# Minibinder design against a family 2 glycosyltransferase from Oscillatoriales

Target sequence: MPQISIIIPAYNADKTIKETIDSVINQTFKDFEIIIINDGSTDRTLDIISSINDPRIQVFSYPNSGASVSRNRGFSKASAQYIAFLDADDLWTSDKLELQYAALEADPEASVAYSWTNYIDQYGEFLYPGFHQSYQGDVYSILLVKNFLENGSNPLITRHALSAIGGFDESLKGGQDWDLYLRLAAQYKFVCISQAQILYRISEHSISSNIERQ

Starting binder sequence: SLEEELTEILLDILEEFKEDYKEQKEEYEKNGFDFDKYNPGYEDYFDEDYNPFDKLSDDIKEQGLKRLSK

The predicted pose of the binder on its target:
Amino acid sequence: MPQISIIIPAYNADKTIKETIDSVINQTFKDFEIIIINDGSTDRTLDIISSINDPRIQVFSYPNSGASVSRNRGFSKASAQYIAFLDADDLWTSDKLELQYAALEADPEASVAYSWTNYIDQYGEFLYPGFHQSYQGDVYSILLVKNFLENGSNPLITRHALSAIGGFDESLKGGQDWDLYLRLAAQYKFVCISQAQILYRISEHSISSNIERQ
Amino acid sequence: SLEEELTEILLDILEEFKEDYKEQKEEYEKNGFDFDKYNPGYEDYFDEDYNPFDKLSDDIKEQGLKRLSK
Repeated sequence: MPQISIIIPAYNADKTIKETIDSVINQTFKDFEIIIINDGSTDRTLDIISSINDPRIQVFSYPNSGASVSRNRGFSKASAQYIAFLDADDLWTSDKLELQYAALEADPEASVAYSWTNYIDQYGEFLYPGFHQSYQGDVYSILLVKNFLENGSNPLITRHALSAIGGFDESLKGGQDWDLYLRLAAQYKFVCISQAQILYRISEHSISSNIERQ
Repeated sequence: SLEEELTEILLDILEEFKEDYKEQKEEYEKNGFDFDKYNPGYEDYFDEDYNPFDKLSDDIKEQGLKRLSK
């Protein structure tokens, strides 16, 4: 039984999905399963996923229903005690899982581990750092002001905490990850790994969408 | 009041974020990056009348006040 379940919702991600999956396969922490929810892709996304030969990968295809539905479907398939979500165009640094896993194992009072984010361009080259905040413990009031985790590819979450709050709210049109983090922080403590471990990809399309998300 | 107490907590946190924004903007523009393009709306935090409690939905206000009261 794996220690970490990694959930990747995938919709029309044929330009990035291979690199995203490779960043998981190449993690220094090895004891995980990868659960890919193909959310009705119409491009080569599923073909690319199917070409990857790693026994830790499981693929489930559904008609297009959106990212929150896909993340919850992935969670329903997850067997591990720790849950991570990774968007199909983001990358993790090689020690992301190892360091977040160790932090949760070392602090039984913490249920969420998170790291810093850096931003990369469509070619994977560094653009700029995120805010690099190191808040820990009871972070609820801080999250009321700003989503300092910055993205949905960031945290490692205990299965217990994620189950207790009921996963993603499928009715939301924006702020889905921020809502999840607020509900987690209302009852559970956070621990920070103070180094960049999420590489968030920005494209011309993503830059325009950031205006609407904030 | 609980509302005043929570608002004061959020305002203290906001001041820390405002300093972080200033530092990040300065660093990025030194390197030729257009900070405003990637951070639309950040200037709202600097409005004298900005109140982070008032920006919360009614449901989140109730949740936050309830949690503060323990």

All structures and outcomes described here were computed, and none was measured in an experiment.

## The surface around the target's Ser141, Leu144 and Val145

Trial 1 made the change Leu56→Lys in the starting design, which served as the first template (the best design so far). Leu56, in a loop of the binder, rested against the target's Leu144. Given this change, the variant was expected to fall far short of the template in binding the target. No reliable bound arrangement emerged, so there were no new contacts to read. A charged group probably suited this nonpolar spot poorly, since burying it costs hydration that a leucine neighbor cannot repay.

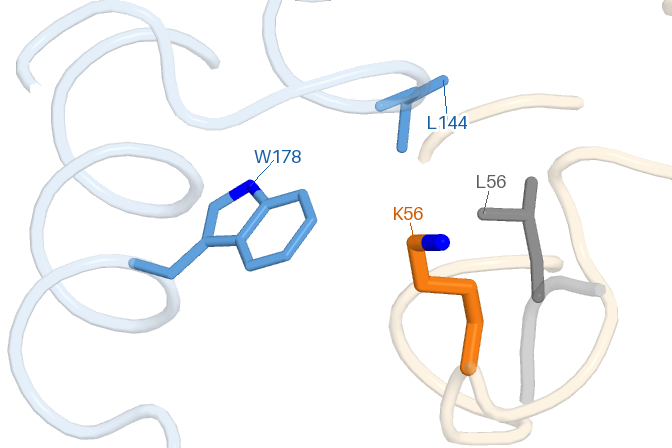
Leu56→Lys, with the variant laid onto the template's pose near the target's Leu144 and Trp178; close-ups show the old side chain in gray, the new one in orange and target residues in blue. Each close-up shows one of several predicted models, with close polar atoms joined by dashes; the discussion ignores those that don't recur across predictions.

Trial 2 paired Leu10→Phe with Tyr28→Asn, both in the binder's helix 1. Leu10 sat against the target's Ser141, Leu144 and Val145, while Tyr28 lay along Tyr128 and Pro129 and hydrogen-bonded to the proline's backbone. With both changes in place, binding was expected to decrease sharply, and the complex could not be modelled with confidence. Phenylalanine may have been too bulky for its site, or asparagine too short to replace a ring; the trial could not separate these explanations.

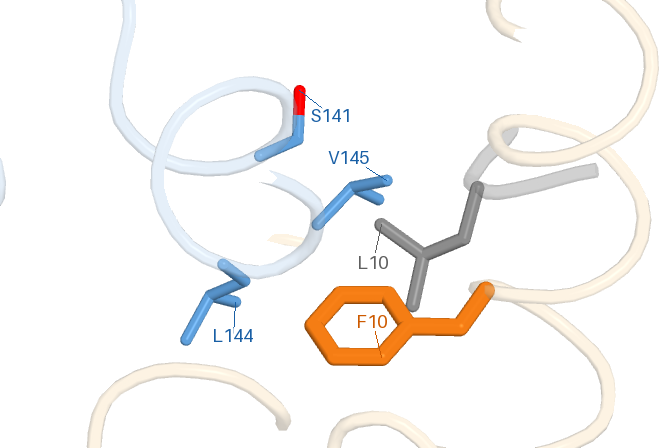
Leu10→Phe beside the target's Ser141, Leu144 and Val145.

Trial 3 combined Glu16→Tyr in helix 1 with Leu56→Gln. Glu16 had made a hydrogen bond to the target's Tyr135, and Leu56 had covered Leu144. Predicted binding worsened greatly, again with no dependable placement of the binder. A polar side chain facing Leu144 was a plausible cause, in line with trial 1, but replacing the glutamate could also have contributed.

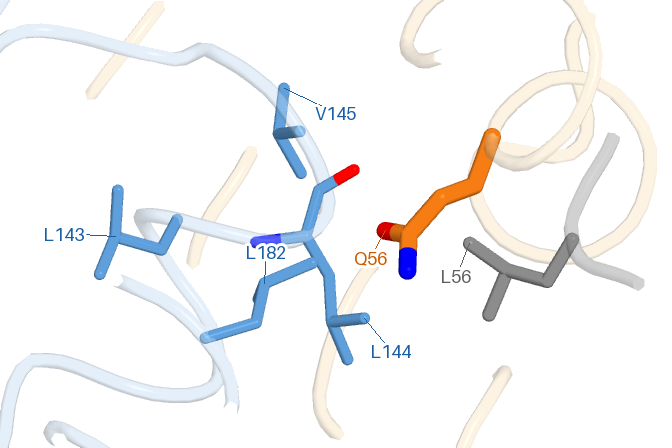
Leu56→Gln near the target's Leu143, Leu144, Val145 and Leu182.

Trial 4 introduced Leu10→Glu and Phe17→Asp in helix 1. Leu10 met the target's Ser141, Leu144 and Val145, and the ring of Phe17 lay among Gln133, Tyr135, Ile142, Val145 and Lys146. The variant was expected to fall well below the template in binding. Its position on the target was too uncertain to assign contacts. Both changes put a carboxylate against largely nonpolar surface, which probably outweighed any attraction to Lys146.

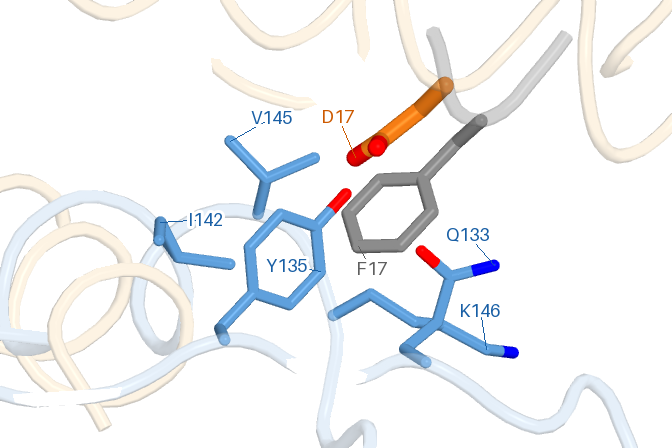
Phe17→Asp, with the variant laid onto the template's pose among the target's Gln133, Tyr135, Ile142, Val145 and Lys146.

Trial 5 tested Ile13→Val alone, at a helix 1 position in contact with the target's Ser141, Ile142 and Val145. Once this change was made, binding was expected to increase relative to the template. Valine kept the same partners despite being one carbon smaller. Farther along the helix, Phe17 gained contact with the target's Phe131, and Asp20 moved its hydrogen bond from Gln133 to Tyr135 while still lying against Gln133. The binder's Tyr21 eased away from Phe131, and Tyr28 from Tyr128. The smaller side chain may have let the helix settle into a better fit. This variant became the template.

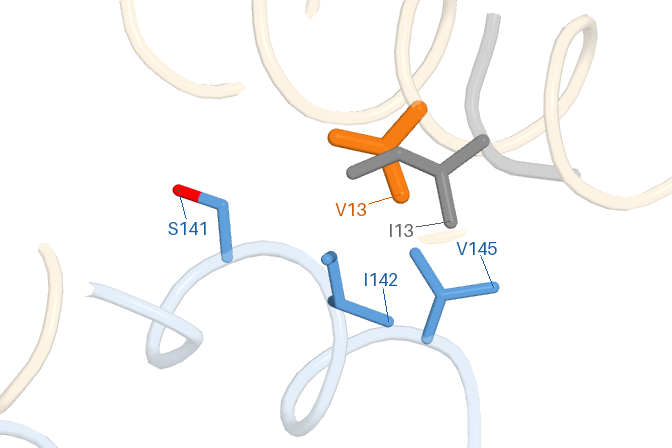
Ile13→Val against the target's Ser141, Ile142 and Val145.

Trial 6 made the change Ile9→Met, at a helix 1 residue that only grazed the target's Ser141. Predicted binding worsened. Methionine made the same marginal contact, so the interface offered no clear explanation.

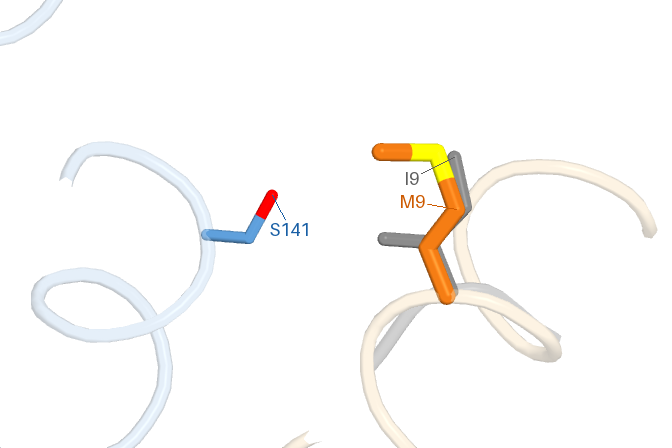
Ile9→Met near the target's Ser141.

## The binder's loop, helix 2 and the Phe131 side of the site

Trial 7 joined Tyr45→Phe in the binder's loop with Ile60→Leu in helix 2. Tyr45 brushed the target's Val145 and Lys146, and Ile60 leaned on Leu182. Given these changes, the variant was expected to roughly equal the template in binding. Phe45 sat more firmly against Val145 and Lys146, and Leu60 reached Leu144 as well as Leu182, but the binder's Asp20 lost its contacts with Gln133 and Tyr135. These conservative changes apparently redistributed contact without a net benefit, and they were not carried forward.

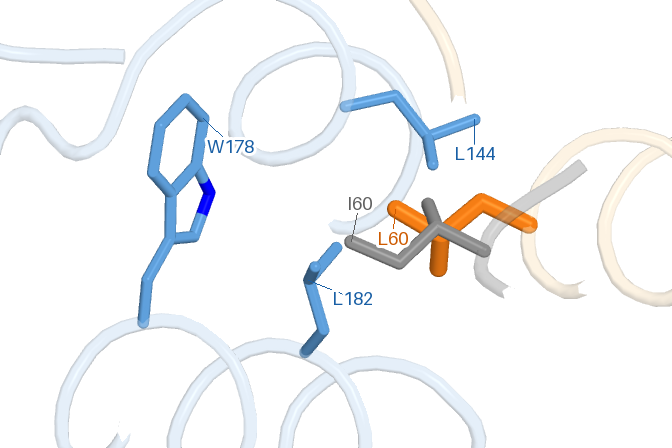
Ile60→Leu near the target's Leu144, Trp178 and Leu182.

Trial 8 combined Tyr42→Asn in the loop with Ile60→Thr. Tyr42 lay against the target's Lys146, and Ile60 against Leu182. With this pair, binding was expected to decrease. Asn42 hardly reached Lys146, and Thr60 only skimmed Tyr140, Leu144 and Leu182. Both replacements were smaller and more polar, so lost nonpolar contact was the likely cost, although neither was tested alone.

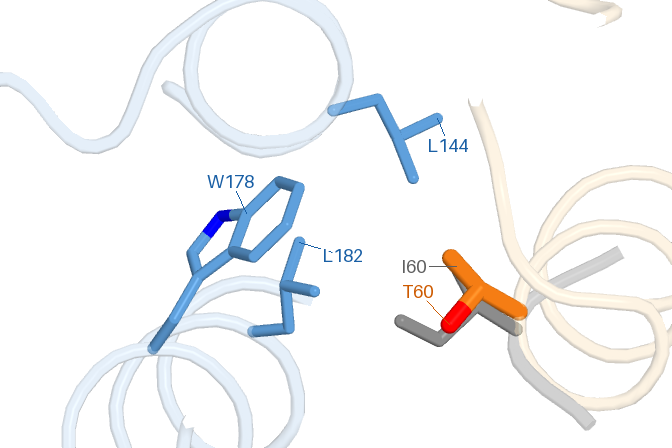
Ile60→Thr near the target's Leu144, Trp178 and Leu182.

Trial 9 paired Ile9→Val with Phe33→Trp in the loop. Ile9 was in slight contact with the target's Ser141, and Phe33 rested on Phe126. Predicted binding held about level. Val9 remained peripheral, while Trp33 kept Phe126 and added Pro129. Elsewhere, the binder's Tyr21 gained a hydrogen bond to Lys146, but Tyr42 left that lysine and Ile60 left Leu182. There seemed to be room for a larger ring at position 33, with gains and losses perhaps cancelling. The template was unchanged.

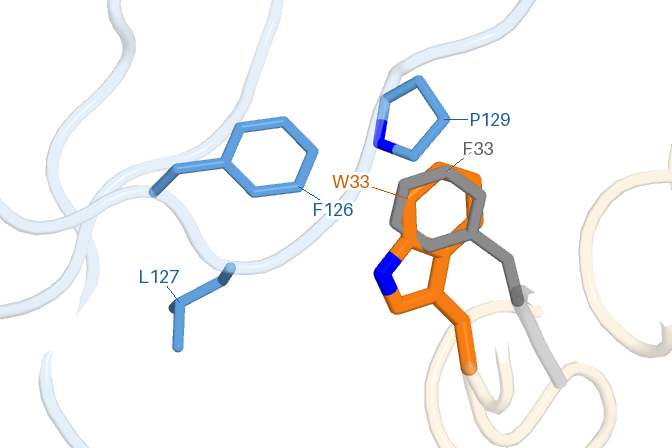
Phe33→Trp beside the target's Phe126, Leu127 and Pro129.

Trial 10 tested Asp20→Leu in helix 1. Asp20 touched the target's Phe131 and Gln133 and hydrogen-bonded to Tyr135. The variant was expected to about match the template in binding. Leucine preserved the contacts with Phe131 and Gln133 but could not form the hydrogen bond. That bond therefore seemed dispensable, perhaps because nonpolar contact and new hydrogen bonds from the binder's Tyr21 and Tyr28 made up for it. Asp20 stayed in the template.

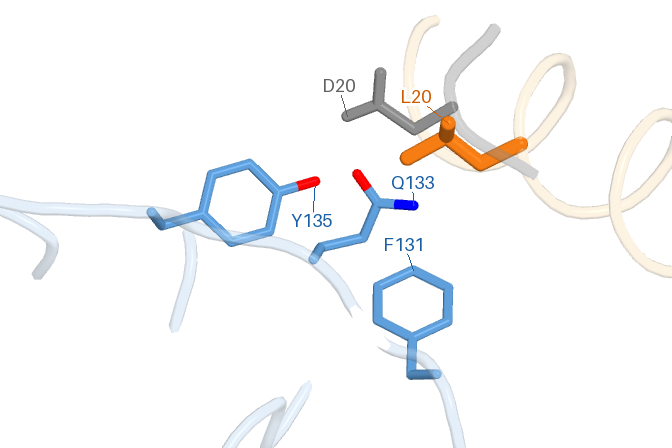
Asp20→Leu beside the target's Phe131, Gln133 and Tyr135.

## Helix 1 and the Leu144 patch

Trial 11 made the change Phe17→Trp. In the template, Phe17 lay against the target's Phe131 and Lys146. Once tryptophan took its place, binding was expected to drop steeply. The new ring retained both partners and added Gln133, while the binder's Tyr42 lost Lys146 and Gln24 lost its hydrogen bond to the His132 backbone. Those same losses had been tolerated in trials 9 and 10, so they did not explain the size of the drop. The larger ring may simply have fitted this site poorly.

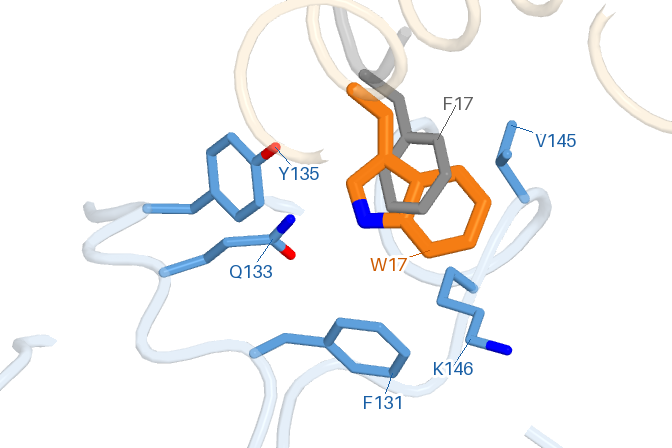
Phe17→Trp among the target's Phe131, Gln133, Tyr135, Val145 and Lys146.

Trial 12 tested Leu10→Ile, where leucine spanned the target's Ser141, Leu144 and Val145. Predicted binding worsened. Isoleucine kept only Leu144, although the binder's Pro52 picked up Val145. The two side chains are isomers, but isoleucine branches nearer the backbone and probably could not cover the same surface. Together with trials 2 and 4, this suggested that the site needed leucine's shape as well as its nonpolar character.

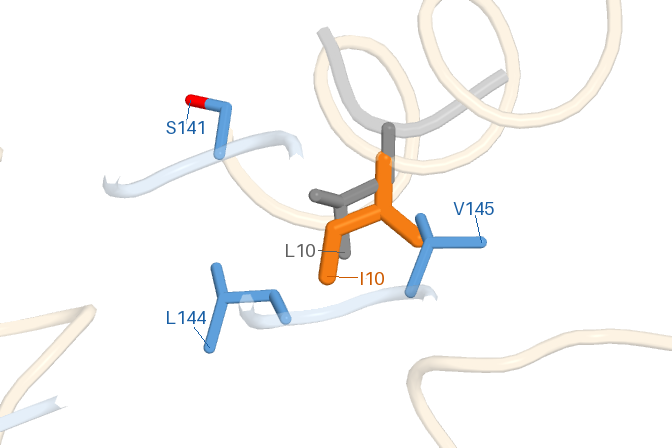
Leu10→Ile beside the target's Ser141, Leu144 and Val145.

Trial 13 combined Tyr21→Arg in helix 1 with Leu56→Gln. Tyr21 lightly touched the target's Phe131, and Leu56 rested on Leu144. Given both changes, the variant was expected to fall short of the template in binding. Arg21 lay against Phe131, and Gln56 hydrogen-bonded to the Leu144 backbone and contacted Trp178. Meanwhile, the binder's Leu10 and Val13 both lost Val145. Glutamine could thus be accommodated, but its hydrogen bond may have been a poor exchange for nonpolar contact. The arginine's share of the effect remained unknown.

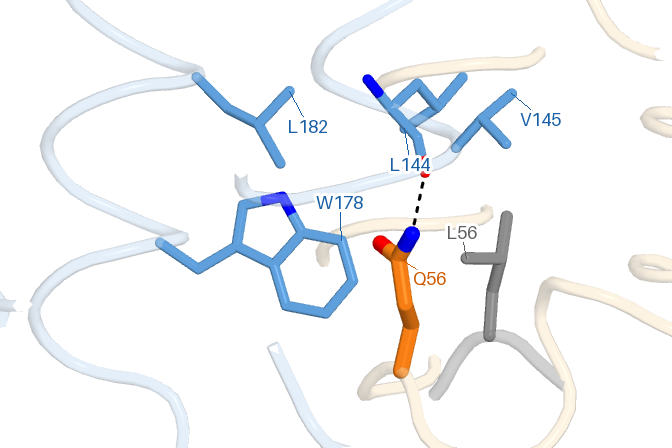
Leu56→Gln, with the old binder laid onto the new pose near the target's Leu144, Val145, Trp178 and Leu182.

## The target's Tyr140 and its neighboring loops

Trial 14 introduced Phe35→Tyr in the loop and Arg67→Tyr in helix 2. Phe35 had no consistent contact with the target. Arg67 formed a salt bridge with the target's Asp138, lay against Tyr140 and Ala186, and hydrogen-bonded to the Ala186 backbone. With these changes, binding was expected to increase. Tyr67 hydrogen-bonded to Asp138 and kept the contacts with Tyr140 and Ala186, while Tyr35 just reached Pro129. The binder's Phe33 also gained Tyr128, and Leu56 gained Trp178. A rigid ring with a hydroxyl may have served this mixed surface better than a flexible, charged chain, though neither change could be credited separately. Both were carried forward in the new template.

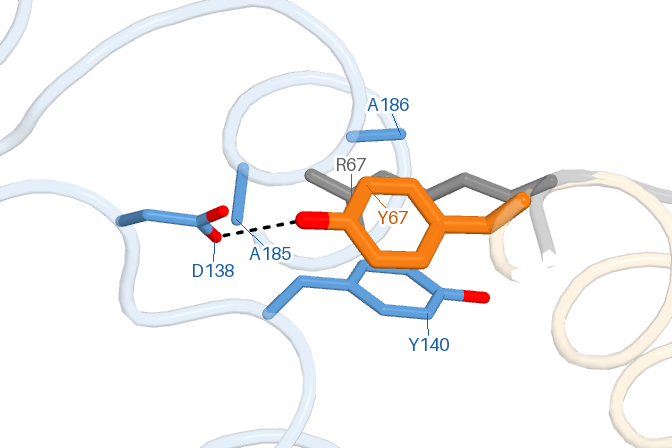
Arg67→Tyr near the target's Asp138, Tyr140, Ala185 and Ala186.

Trial 15 paired Tyr21→Phe with Gly64→Ala in helix 2. Tyr21 made only glancing contact with the target's Phe131, and the backbone of Gly64 hydrogen-bonded to Tyr140. Predicted binding worsened. Phe21 met Phe131 and Lys146, and Ala64 kept the backbone bond while adding contact with Tyr140 and Leu144. The binder's Gln24 and Tyr42 lost their links to His132 and Lys146, respectively. The added methyl may have crowded a close approach to Tyr140, or the hydroxyl of Tyr21 may have mattered; the contacts did not settle the question.

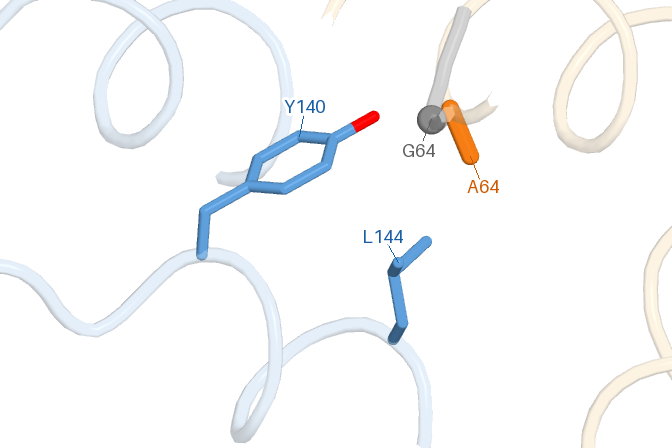
Gly64→Ala beside the target's Tyr140 and Leu144.

Trial 16 combined Glu16→Leu with Ser69→Ala in helix 2. Glu16 now only skirted the target's Tyr135, and Ser69 had no lasting contact. The variant was expected to fall far below the template in binding. Leu16 settled against Tyr135 and Ile142, while Ala69 stayed clear of the target. The binder's Phe17 shifted toward Tyr135, Ile142 and Val145, both Phe17 and Asp20 left Phe131, and Leu10 left Ser141. A less polar residue at position 16 may have drawn helix 1 out of its preferred seat. That reading also fitted trial 3, but neither trial isolated the position.

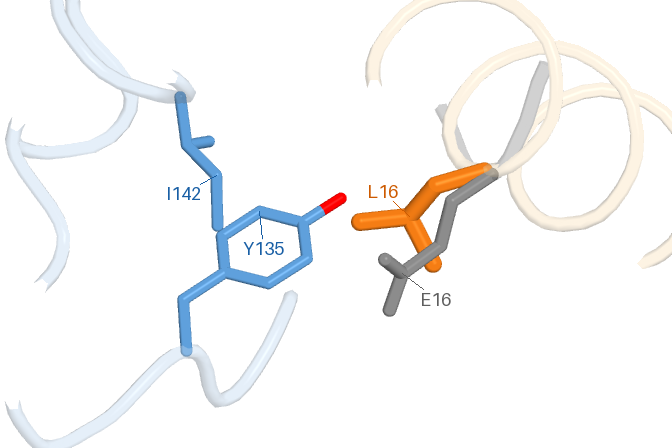
Glu16→Leu against the target's Tyr135 and Ile142.

Trial 17 tested Phe33→Ile, at a loop position whose ring now lay on the target's Tyr128 and Pro129. Once this change was made, binding was expected to decrease. Isoleucine touched Phe126 and Tyr128 but lost Pro129, and the binder's Phe17 again slipped from Phe131 toward Ile142 and Val145. Since tryptophan had been tolerated in trial 9, this stretch of aromatic residues and proline probably suited a flat ring better than a branched chain.

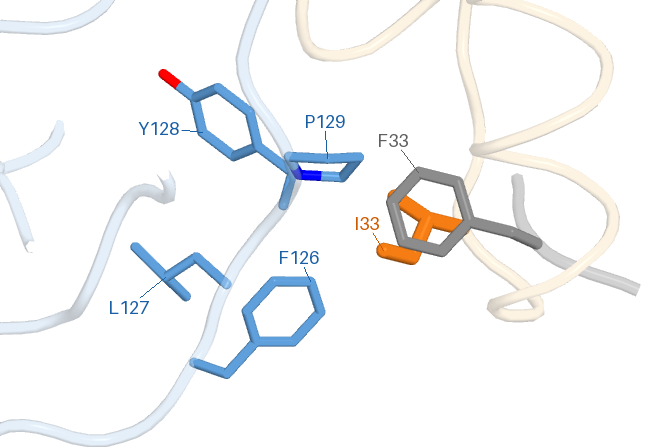
Phe33→Ile beside the target's Phe126, Leu127, Tyr128 and Pro129.

## The interface as a whole

The best design was the trial 14 variant, carrying Ile13→Val, Phe35→Tyr and Arg67→Tyr. It was predicted to bind far better than the starting design, and its interface was modelled with confidence.

Final binder sequence: SLEEELTEILLDVLEEFKEDYKEQKEEYEKNGFDYDKYNPGYEDYFDEDYNPFDKLSDDIKEQGLKYLSK

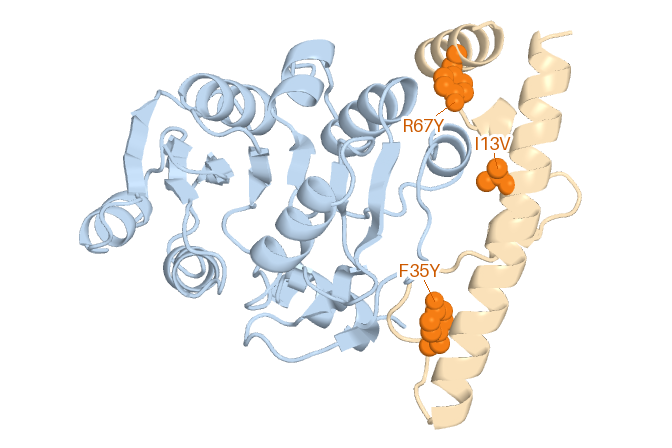
The final complex, with the target in pale blue, the binder in pale orange and the side chains that differ from the start as orange spheres.

The predictions favored a closely fitted nonpolar center over the target's Ser141, Ile142, Leu144 and Val145, supplied by the binder's Leu10, Val13 and Leu56. Valine was preferred to isoleucine at position 13, and leucine to isoleucine at position 10. Beside this center, the binder's position 60 suited isoleucine or leucine against the target's Leu182, and position 17 suited phenylalanine against Phe131 and Lys146.

At one end of the site, the predictions favored an aromatic ring at binder position 33, which joined Tyr28 and Tyr38 in covering the target's Tyr128 and Pro129. At the other, the best design met the target's Tyr140 with Gln63, Gly64 and Tyr67, the last hydrogen-bonding to Asp138. Between them, the binder's Gln24 and Tyr45 hydrogen-bonded to target backbone and Tyr42 lay against Lys146, while position 20 accepted either aspartate or leucine.

The predictions argued against charged or polar residues in the nonpolar center, tryptophan at binder position 17, isoleucine at 33 and methionine at 9. With less certainty, because these changes came in pairs, they also disfavored replacing Glu16, Tyr21 or Gly64 and putting small polar residues at 42 or 60. Added contact at a changed residue did not reliably improve predicted binding, and the favored designs kept helix 1 seated against both Val145 and Phe131 of the target.